# Fitting an antibody to a TRAM domain

A surface that mixes charged side chains with exposed nonpolar ones poses a double problem: a binder must cover the oily patches without stripping water from charges that it cannot pair. Here that surface belongs to the TRAM domain of tRNA-2-methylthio-N(6)-dimethylallyladenosine synthase from Parasynechococcus marenigrum, and the binder is an antibody Fv. All structures and binding effects described here are computed, not measured.

Target sequence: ARYAGRTEEVLAEGINPKDPSQLMGRTRTNRLTFFQAAGPDGHQHNPGDLVNVRIDAVRSFSLSGTPLP

Starting antibody: VH: QVQLQQSGPRLVRPSQTLSLTCAISGDSITSSNIAWSWIRQSPSRGLEWLGRTYYHPSWRNDYAVSVKSRITVNPDTSRNQFTLQLNSVTPEDTALYYCAREVLKKGDLDIWGQGTLVTVSS VL: QSALTQPASVSGSPGQSITISCTGTSSNIGEFDDASWYQQHPDKAPKVLLYEFSKRASGVSSRFSGSKSGNTASLTISGLQAEDQADYHCSSYSSDPNIVFGGGTKLTVL

Predicted starting complex, target first:
């Protein structure tokens, strides 16, 4: 998919209520994206943050990925 | 048993701030996998979820985009309660306001406050 | 328009079964695979009946059951009783707002 393996800037908008360890937000192209709230360095991201996310999977209507340092 | 008791003024003038309080008994405001939400109900719009506050691993808020620029939900751990503030109200904000306990993952609002009818009018 | 579509009203006679539908979209029920149902009597707060489509909340009669098919959740009330006359609301997770509700269904027991 166009997004797989790319890094996208995601505006975090809230928790993923199905998995509260994750946040959900939108890319600049308005694609819904889920990622762990804790970065690899242990810092907790919050709603309102701009987070760089490496896209690991593309689903029908959403993306999932890993937050970068 | 868990109970939610609402308080706050029932009449608010346009352009002012609507402020409501929800007191929690029988549960802790920091309970894991629980969020504390505000919902309102009006004849024209039905039930509307407005936002939540929750502690995981620190205090966070999520708000509906339709009210995000005007809403704040504040926890008060010392009193085991949370508040709704909605700024710059108009008559369109007239509604029956509820607080509710939201069980994350399960997706249900399993305990509701008694409701507060707030009228926004000159 | 409500994000989840419910019939405005349904009716049934005592002892019958009725079913209320709640149709969402790929952005709510489809994405989050979740739906809950609430009963609301006049002048009362909503009370949760079902969560995760079909699981009954504590103390809820087994006369209330739920199912899903595609993006549609269904609530079935069997053995209809006079006290079942109420409004019924469905809800689902969504990306924004995080919880969306249906428009509600008024159940009349004749």
């Amino acid at each position: 998919a166009r997004y797989a393996g790319r890094t996208e800037e995601v505006l975090a908008e809230g928790i993923n209520p199905k998995d509260p360890s994750q946040l959900m937000g939108r890319t600049r192209t308005n694609r819904l994206t889920f990622f762990q709230a804790a970065g690899p360095d242990g810092h907790q991201h919050n709603p309102g943050d701009l987070v760089n996310v490496r896209i690991d999977a593309v689903r029908s209507f959403s993306l999932s990925g890993t937050p970068l340092p | 048993q868990v109970q939610l008791q609402q308080s706050g003024p029932r009449l608010v003038r346009p352009s002012q701030t609507l402020s409501l309080t929800c007191a929690i008994s029988g549960d802790s405001i920091t309970s894991s996998n629980i969020a504390w939400s505000w919902i309102r109900q009006s004849p024209s719009r039905g039930l509307e979820w407005l936002g939540r506050t929750y502690y995981h691993p620190s205090w966070r808020n999520d708000y509906a985009v339709s009210v995000k620029s005007r809403i704040t939900v504040n926890p008060d751990t010392s009193r085991n309660q949370f508040t709704l503030q909605l700024n710059s109200v108009t008559p369109e904000d007239t509604a029956l306001y509820y607080c509710a306990r939201e069980v994350l993952k399960k997706g249900d609002l399993d305990i509701w406050g008694q409701g507060t009818l707030v009228t926004v009018s000159s | 328009q409500s994000a989840l579509t419910q019939p405005a009203s349904v009716s049934g006679s005592p002892g019958q079964s009725i079913t209320i539908s709640c149709t969402g979209t790929s952005s709510n029920i489809g994405e989050f695979d979740d739906a809950s149902w609430y009963q609301q009597h006049p002048d009362k707060a909503p009370k949760v009946l079902l969560y995760e489509f079909s699981k009954r909340a504590s103390g809820v009669s087994s006369r209330f059951s739920g199912s899903k098919s595609g993006n549609t959740a269904s609530l079935t009330i069997s053995g209809l009783q006079a006290e079942d006359q109420a409004d019924y609301h469905c809800s689902s997770y969504s990306s924004d707002p995080n919880i969306v509700f249906g428009g509600g269904t008024k159940l009349t027991v004749l």

Residues are numbered sequentially along each chain, not by an antibody scheme. Each variant is made from, and compared with, the baseline, meaning the best design so far.

## The heavy-chain CDR-H2 edge

True or false: heavy-chain R60A changes predicted binding very little. True, and the baseline stays. Arg60 hydrogen-bonds to target Asn46 and the His45 backbone and rests against Pro47, while alanine makes no lasting contact. Some contact with target Lys18 is gained elsewhere, and the arginine appears dispensable.

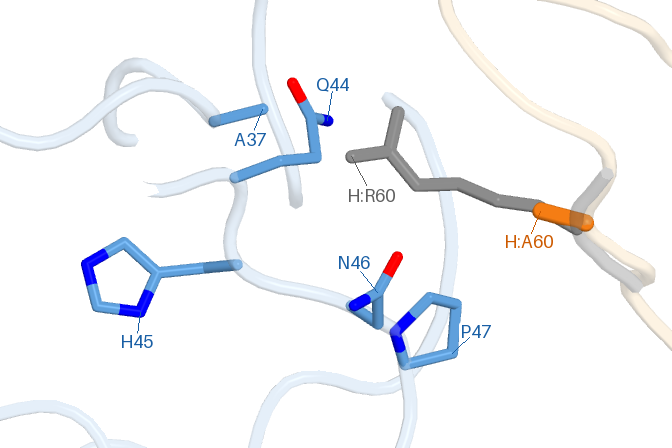
Heavy-chain R60A near target His45, Asn46 and Pro47, with the old side chain gray, the new one orange and target residues blue. Dashes in these pictures mark polar contacts in a single prediction; the text follows the consensus of the predictions, so the two can differ.

Suppose heavy-chain R60I is introduced instead. What happens to binding? It is predicted to weaken sharply. The variant cannot be placed reliably on the target. Since alanine is tolerated, the likely trouble is accommodating branched isoleucine, more than losing arginine.

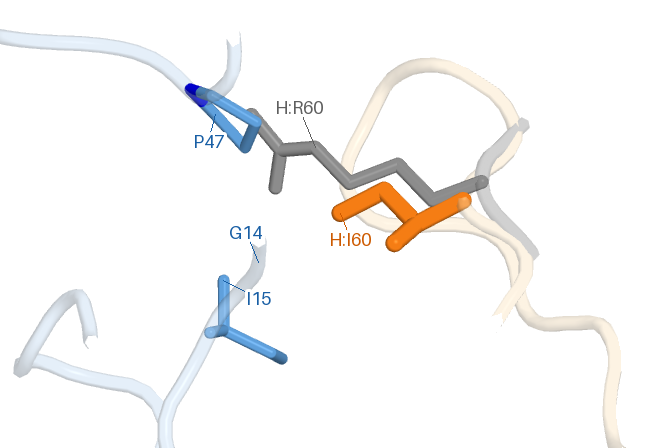
Heavy-chain R60I with target Gly14, Ile15 and Pro47, the old binder overlaid on the new pose.

## CDR-L1 and CDR-H3

True or false: the light-chain S26W variant binds less tightly than the baseline. True, much less tightly, according to the prediction. Ser26 lies against target Phe61, but with tryptophan no dependable binding arrangement emerges. The large indole ring may simply not fit.

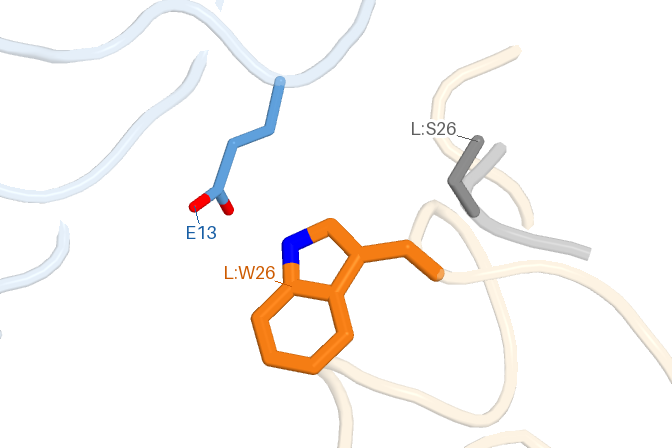
Light-chain S26W with target Glu13, the old binder overlaid on the new pose.

What is the expected effect of light-chain S26L? It is expected to enhance binding slightly, and it joins the baseline. Leucine only grazes target Phe61, so local packing does not explain the gain. Light-chain Glu31 acquires a salt bridge to target Arg59, which may help, although it leaves target Leu32 and heavy-chain Asp62 leaves target Gly14.

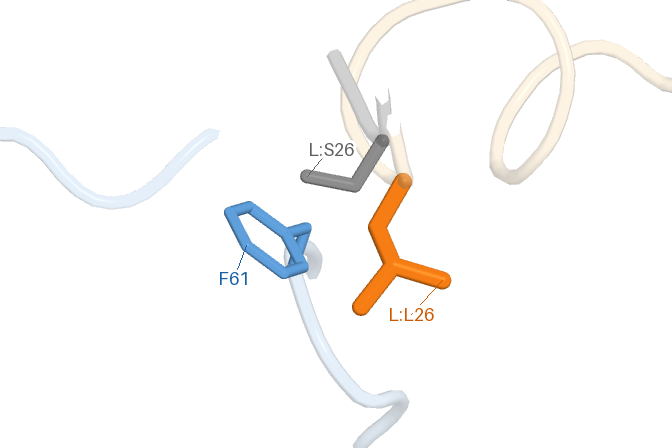
Light-chain S26L beside target Phe61.

Would the heavy-chain D108Y variant outcompete the baseline for the target? No, it is predicted to lose. Neither residue at this CDR-H3 position touches the target steadily, so the effect is presumably indirect. Heavy-chain His56 loses its hydrogen bond to the target Pro20 backbone, while heavy-chain Asp62 returns to target Gly14.

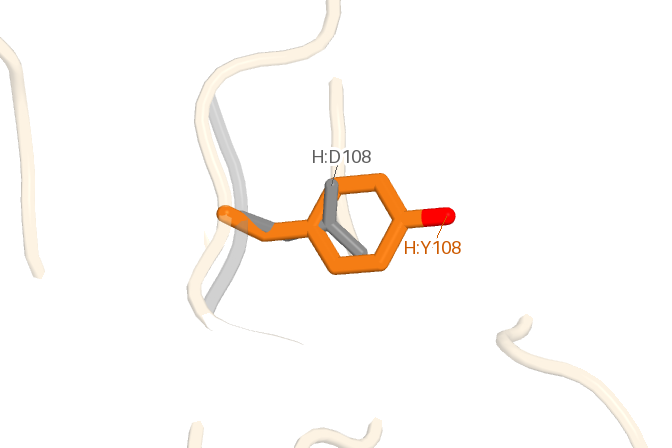
Heavy-chain D108Y, with no target residue close enough to draw.

True or false: heavy-chain L104R has little effect on binding. False; predicted binding deteriorates greatly. Leu104 in CDR-H3 nestles against target Ile15, Pro17 and Pro20. Arginine keeps Pro20 and hydrogen-bonds to the target backbone at Asn16 and Pro17, but the antibody shifts and CDR-H2 contacts rearrange. The new polar bonds apparently cannot repay the lost nonpolar packing.

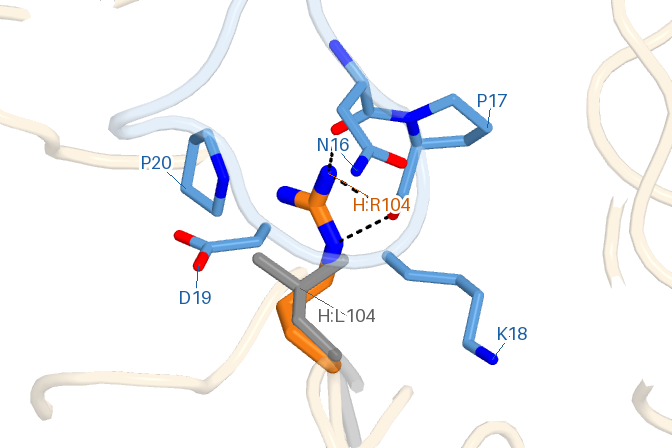
Heavy-chain L104R with target Asn16 through Pro20, the old binder overlaid on the new pose.

Suppose light-chain E31D is introduced. How does binding respond? It is expected to weaken drastically. Glu31 lies against target Phe34, pairs with Arg59 and hydrogen-bonds to Ser62, whereas the aspartate variant has no trustworthy placement. The charge is unchanged, so the shorter reach is the likely cause.

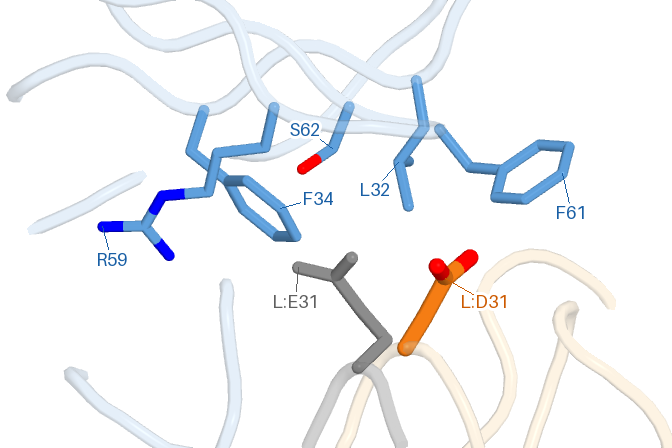
Light-chain E31D among target Leu32, Phe34, Arg59, Phe61 and Ser62.

## Around the target's Pro17 to Pro20 loop

True or false: the heavy-chain Y54L variant binds less tightly than the baseline. False; it is predicted to bind more tightly and becomes the baseline. Tyr54 in CDR-H2 contacts target Ile15, while leucine settles on Pro20 as the antibody shifts. Some CDR-H2 contacts disappear, but heavy-chain Arg52 and Lys105 gain hydrogen bonds to the target backbone at Pro17 and Lys18, respectively. The smaller side chain may let this loop seat better.

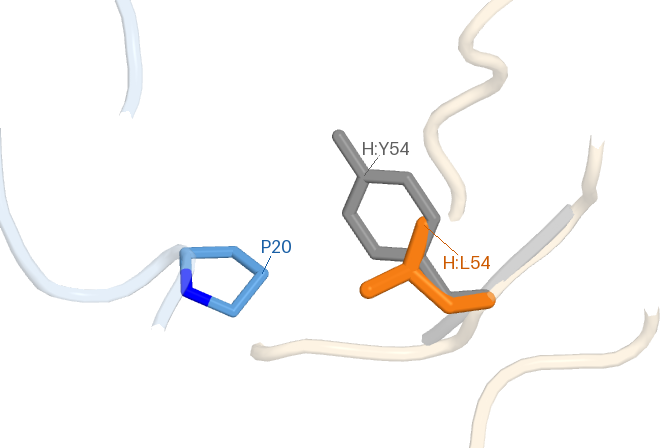
Heavy-chain Y54L with target Pro20, the old binder overlaid on the new pose.

What effect should heavy-chain L54F have? It is expected to diminish binding, though with some doubt. Both side chains rest on target Pro20, so the contacts offer no explanation. A flat aromatic ring may fit there less comfortably than leucine.

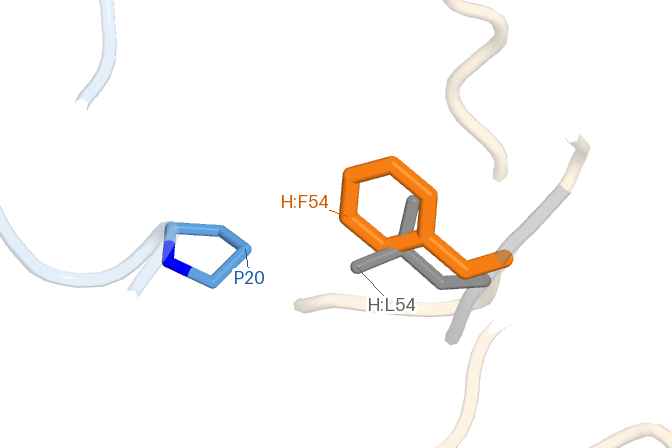
Heavy-chain L54F beside target Pro20.

Would the light-chain D34Y variant beat the baseline to the target? No, it is predicted to lose by a wide margin. Asp34 in CDR-L1 forms a salt bridge with target Lys18, and the tyrosine variant finds no convincing position. Lost charge pairing, added bulk or both could be responsible.

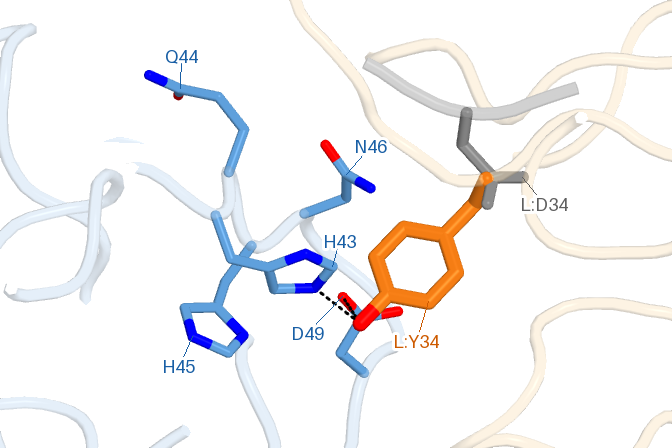
Light-chain D34Y with target His43 through Asn46 and Asp49, the old binder overlaid on the new pose.

True or false: heavy-chain K106W leaves binding nearly unchanged. False; modelled binding deteriorates. Lysine and tryptophan both merely brush target Lys18. However, neighboring heavy-chain Lys105 loses its backbone hydrogen bonding to target Lys18 and its contact with Asp19, suggesting that the bulky ring disturbs CDR-H3.

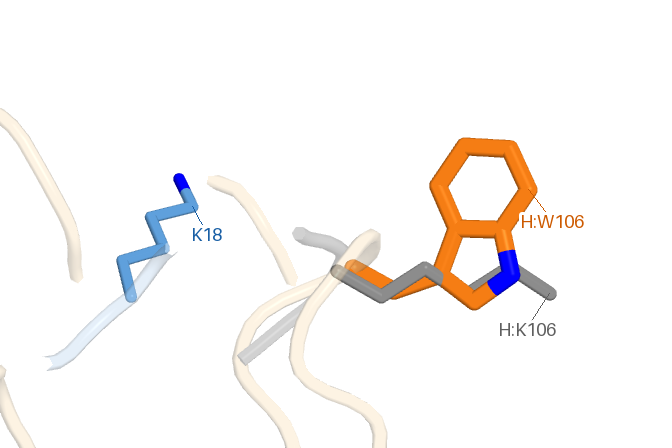
Heavy-chain K106W beside target Lys18.

Suppose heavy-chain D108Y is introduced into the present baseline. What happens to binding? It is predicted to improve, and the mutation is carried forward. Position 108 still makes no lasting target contact, and heavy-chain Lys105 loses a hydrogen bond to target Lys18, so contacts do not explain the gain. The same mutation was unfavorable before Y54L, suggesting that its effect depends on how the antibody sits.

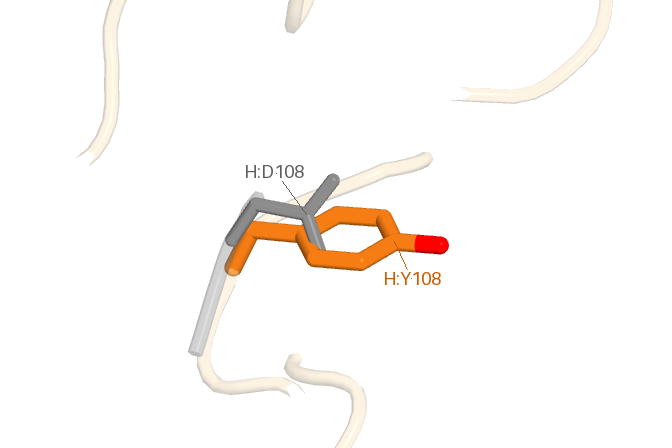
Heavy-chain D108Y, with no target residue within drawing distance.

True or false: the heavy-chain R52N variant holds the target less tightly than the baseline. False; predicted binding is roughly equal, and Arg52 stays. This CDR-H2 arginine touches target Pro17 and hydrogen-bonds to its backbone, while asparagine does neither. Those contacts may barely repay the cost of drawing arginine out of water.

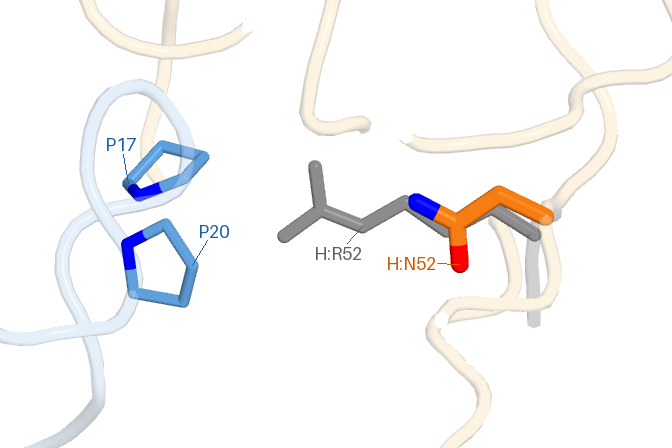
Heavy-chain R52N near target Pro17 and Pro20.

## The target's arginines and nonpolar strand face

What is the expected effect of light-chain D33Q? It is expected to diminish binding severely. Asp33 in CDR-L1 forms a salt bridge with target Arg59, whereas neutral glutamine lies against Phe61 instead. Nearby, light-chain Glu31 loses its hydrogen bond to target Ser62, and light-chain Phe32 leaves target Leu32. The charge pair probably helps position this whole loop.

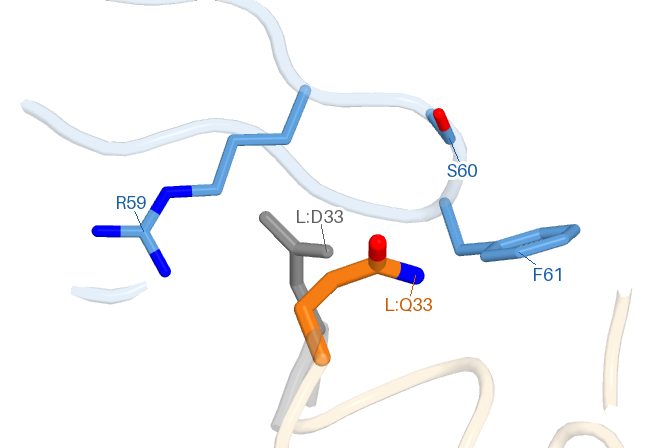
Light-chain D33Q near target Arg59, Ser60 and Phe61.

Would light-chain E31D, made in the present baseline, give a stronger competitor? No, this variant is predicted to lose. Glu31 now pairs with target Arg26, touches Leu32 and bonds through its own backbone to Ser62. Aspartate preserves all of these, which may be why the penalty is milder than before. Heavy-chain His56 leaves target Ser21, but the local contacts do not explain the loss.

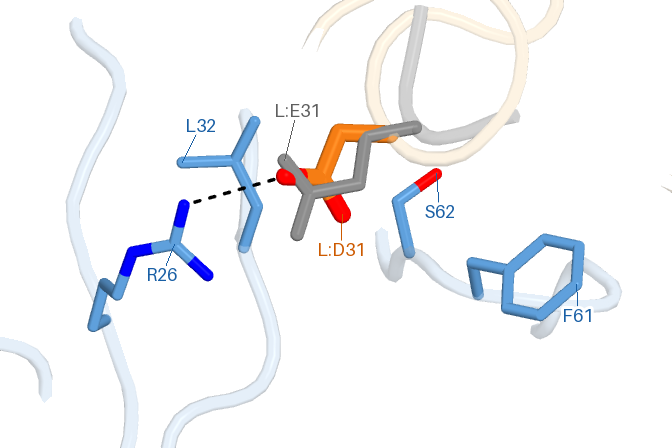
Light-chain E31D among target Arg26, Leu32, Phe61 and Ser62.

True or false: light-chain S95M makes little difference to predicted binding. True, so serine is kept. Ser95 in CDR-L3 only skims target Met24, while methionine packs against it. Heavy-chain Arg60 meanwhile loses contact with target Ile15, so gain and loss may cancel.

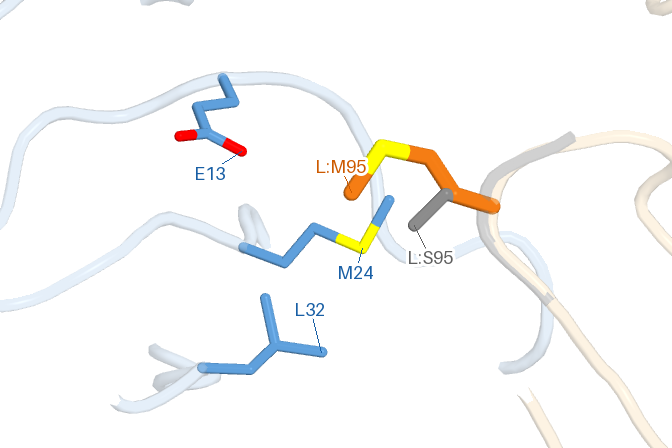
Light-chain S95M near target Glu13, Met24 and Leu32.

## CDR-H2 and CDR-L2 at the target loop

Suppose heavy-chain L54N is introduced. What becomes of binding? It is predicted to weaken greatly. Leucine sits against target Pro20, which the similarly sized but polar asparagine hardly reaches. Heavy-chain His56 also leaves that proline, although heavy-chain Arg52 and Arg60 gain contacts with it. Taken with tyrosine and phenylalanine, this suggests that position 54 needs both moderate size and nonpolar character.

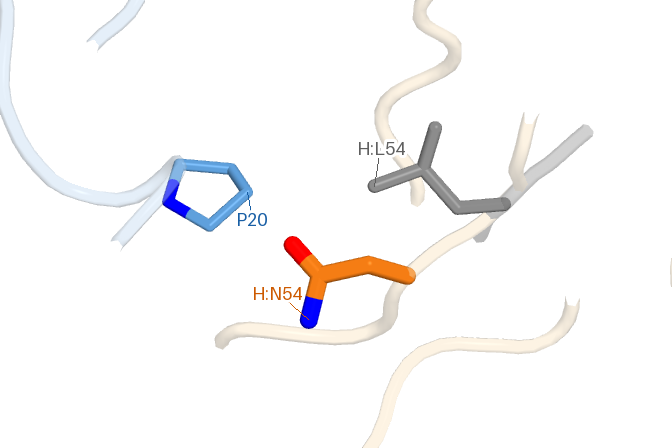
Heavy-chain L54N beside target Pro20.

True or false: the light-chain E52Y variant binds less tightly than the baseline. True, its computed binding is weaker. Glu52 in CDR-L2 forms a salt bridge with target Lys18, while tyrosine only leans against it. Light-chain Asp33 also loses packing with target Arg59. The lysine seems better served by an opposite charge than by a ring.

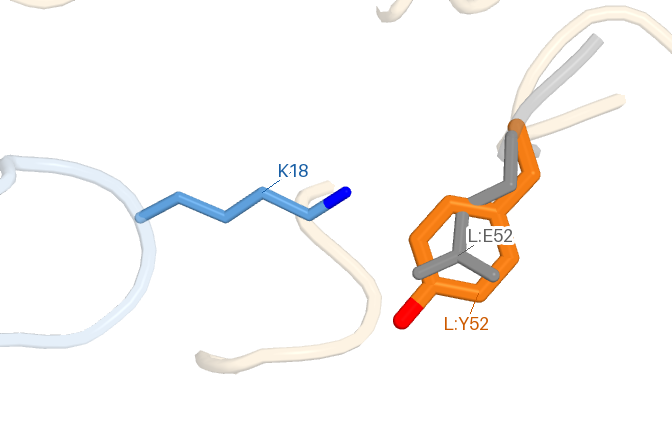
Light-chain E52Y beside target Lys18.

## The whole interface

The best design carries heavy-chain Y54L/D108Y and light-chain S26L. It is predicted to bind far better than the starting antibody, and its interface is modelled with confidence.

Final antibody: VH: QVQLQQSGPRLVRPSQTLSLTCAISGDSITSSNIAWSWIRQSPSRGLEWLGRTLYHPSWRNDYAVSVKSRITVNPDTSRNQFTLQLNSVTPEDTALYYCAREVLKKGYLDIWGQGTLVTVSS VL: QSALTQPASVSGSPGQSITISCTGTLSNIGEFDDASWYQQHPDKAPKVLLYEFSKRASGVSSRFSGSKSGNTASLTISGLQAEDQADYHCSSYSSDPNIVFGGGTKLTVL

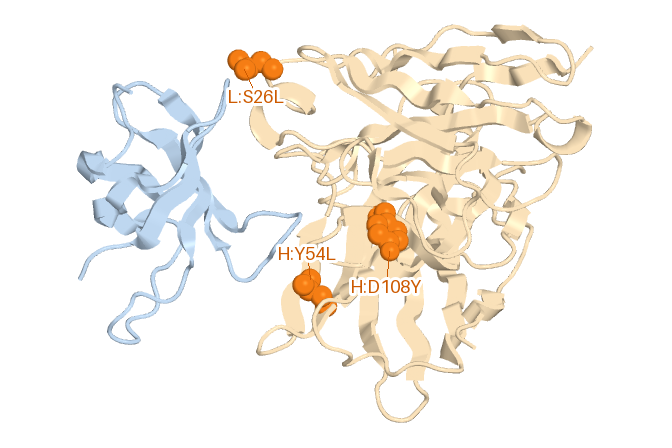
The final complex, with the target pale blue, the binder pale orange and the side chains from heavy-chain Y54L/D108Y and light-chain S26L as orange spheres.

The predictions favor acidic light-chain residues facing the target's positive charges: Asp34 and Glu52 at target Lys18, Asp33 at target Arg59, and Glu31, with its full glutamate length, at target Arg26. They also favor medium-sized aliphatic side chains, with heavy-chain Leu54 and Leu104 on target Pro20 and, more modestly, light-chain Leu26 on target Phe61. Heavy-chain Tyr108 helps without steady target contact, but only in the design that has Leu54.

Light-chain Phe32 covers target Pro17, Met24, Leu32 and Phe34, light-chain Tyr93 meets target Pro17 and Lys18, and heavy-chain Lys105 bonds backbone to backbone with target Lys18, though no variant tests these positions directly. Heavy-chain Arg52 and light-chain Ser95 appear more forgiving than the acids and leucines.

The predictions argue against neutralizing those light-chain acids or shortening Glu31, and against replacing the leucines on target Pro20 with polar or charged residues. They also disfavor tryptophan at light-chain 26 or heavy-chain 106, aromatic rings at heavy-chain 54 and, at least in the starting design, isoleucine at heavy-chain 60.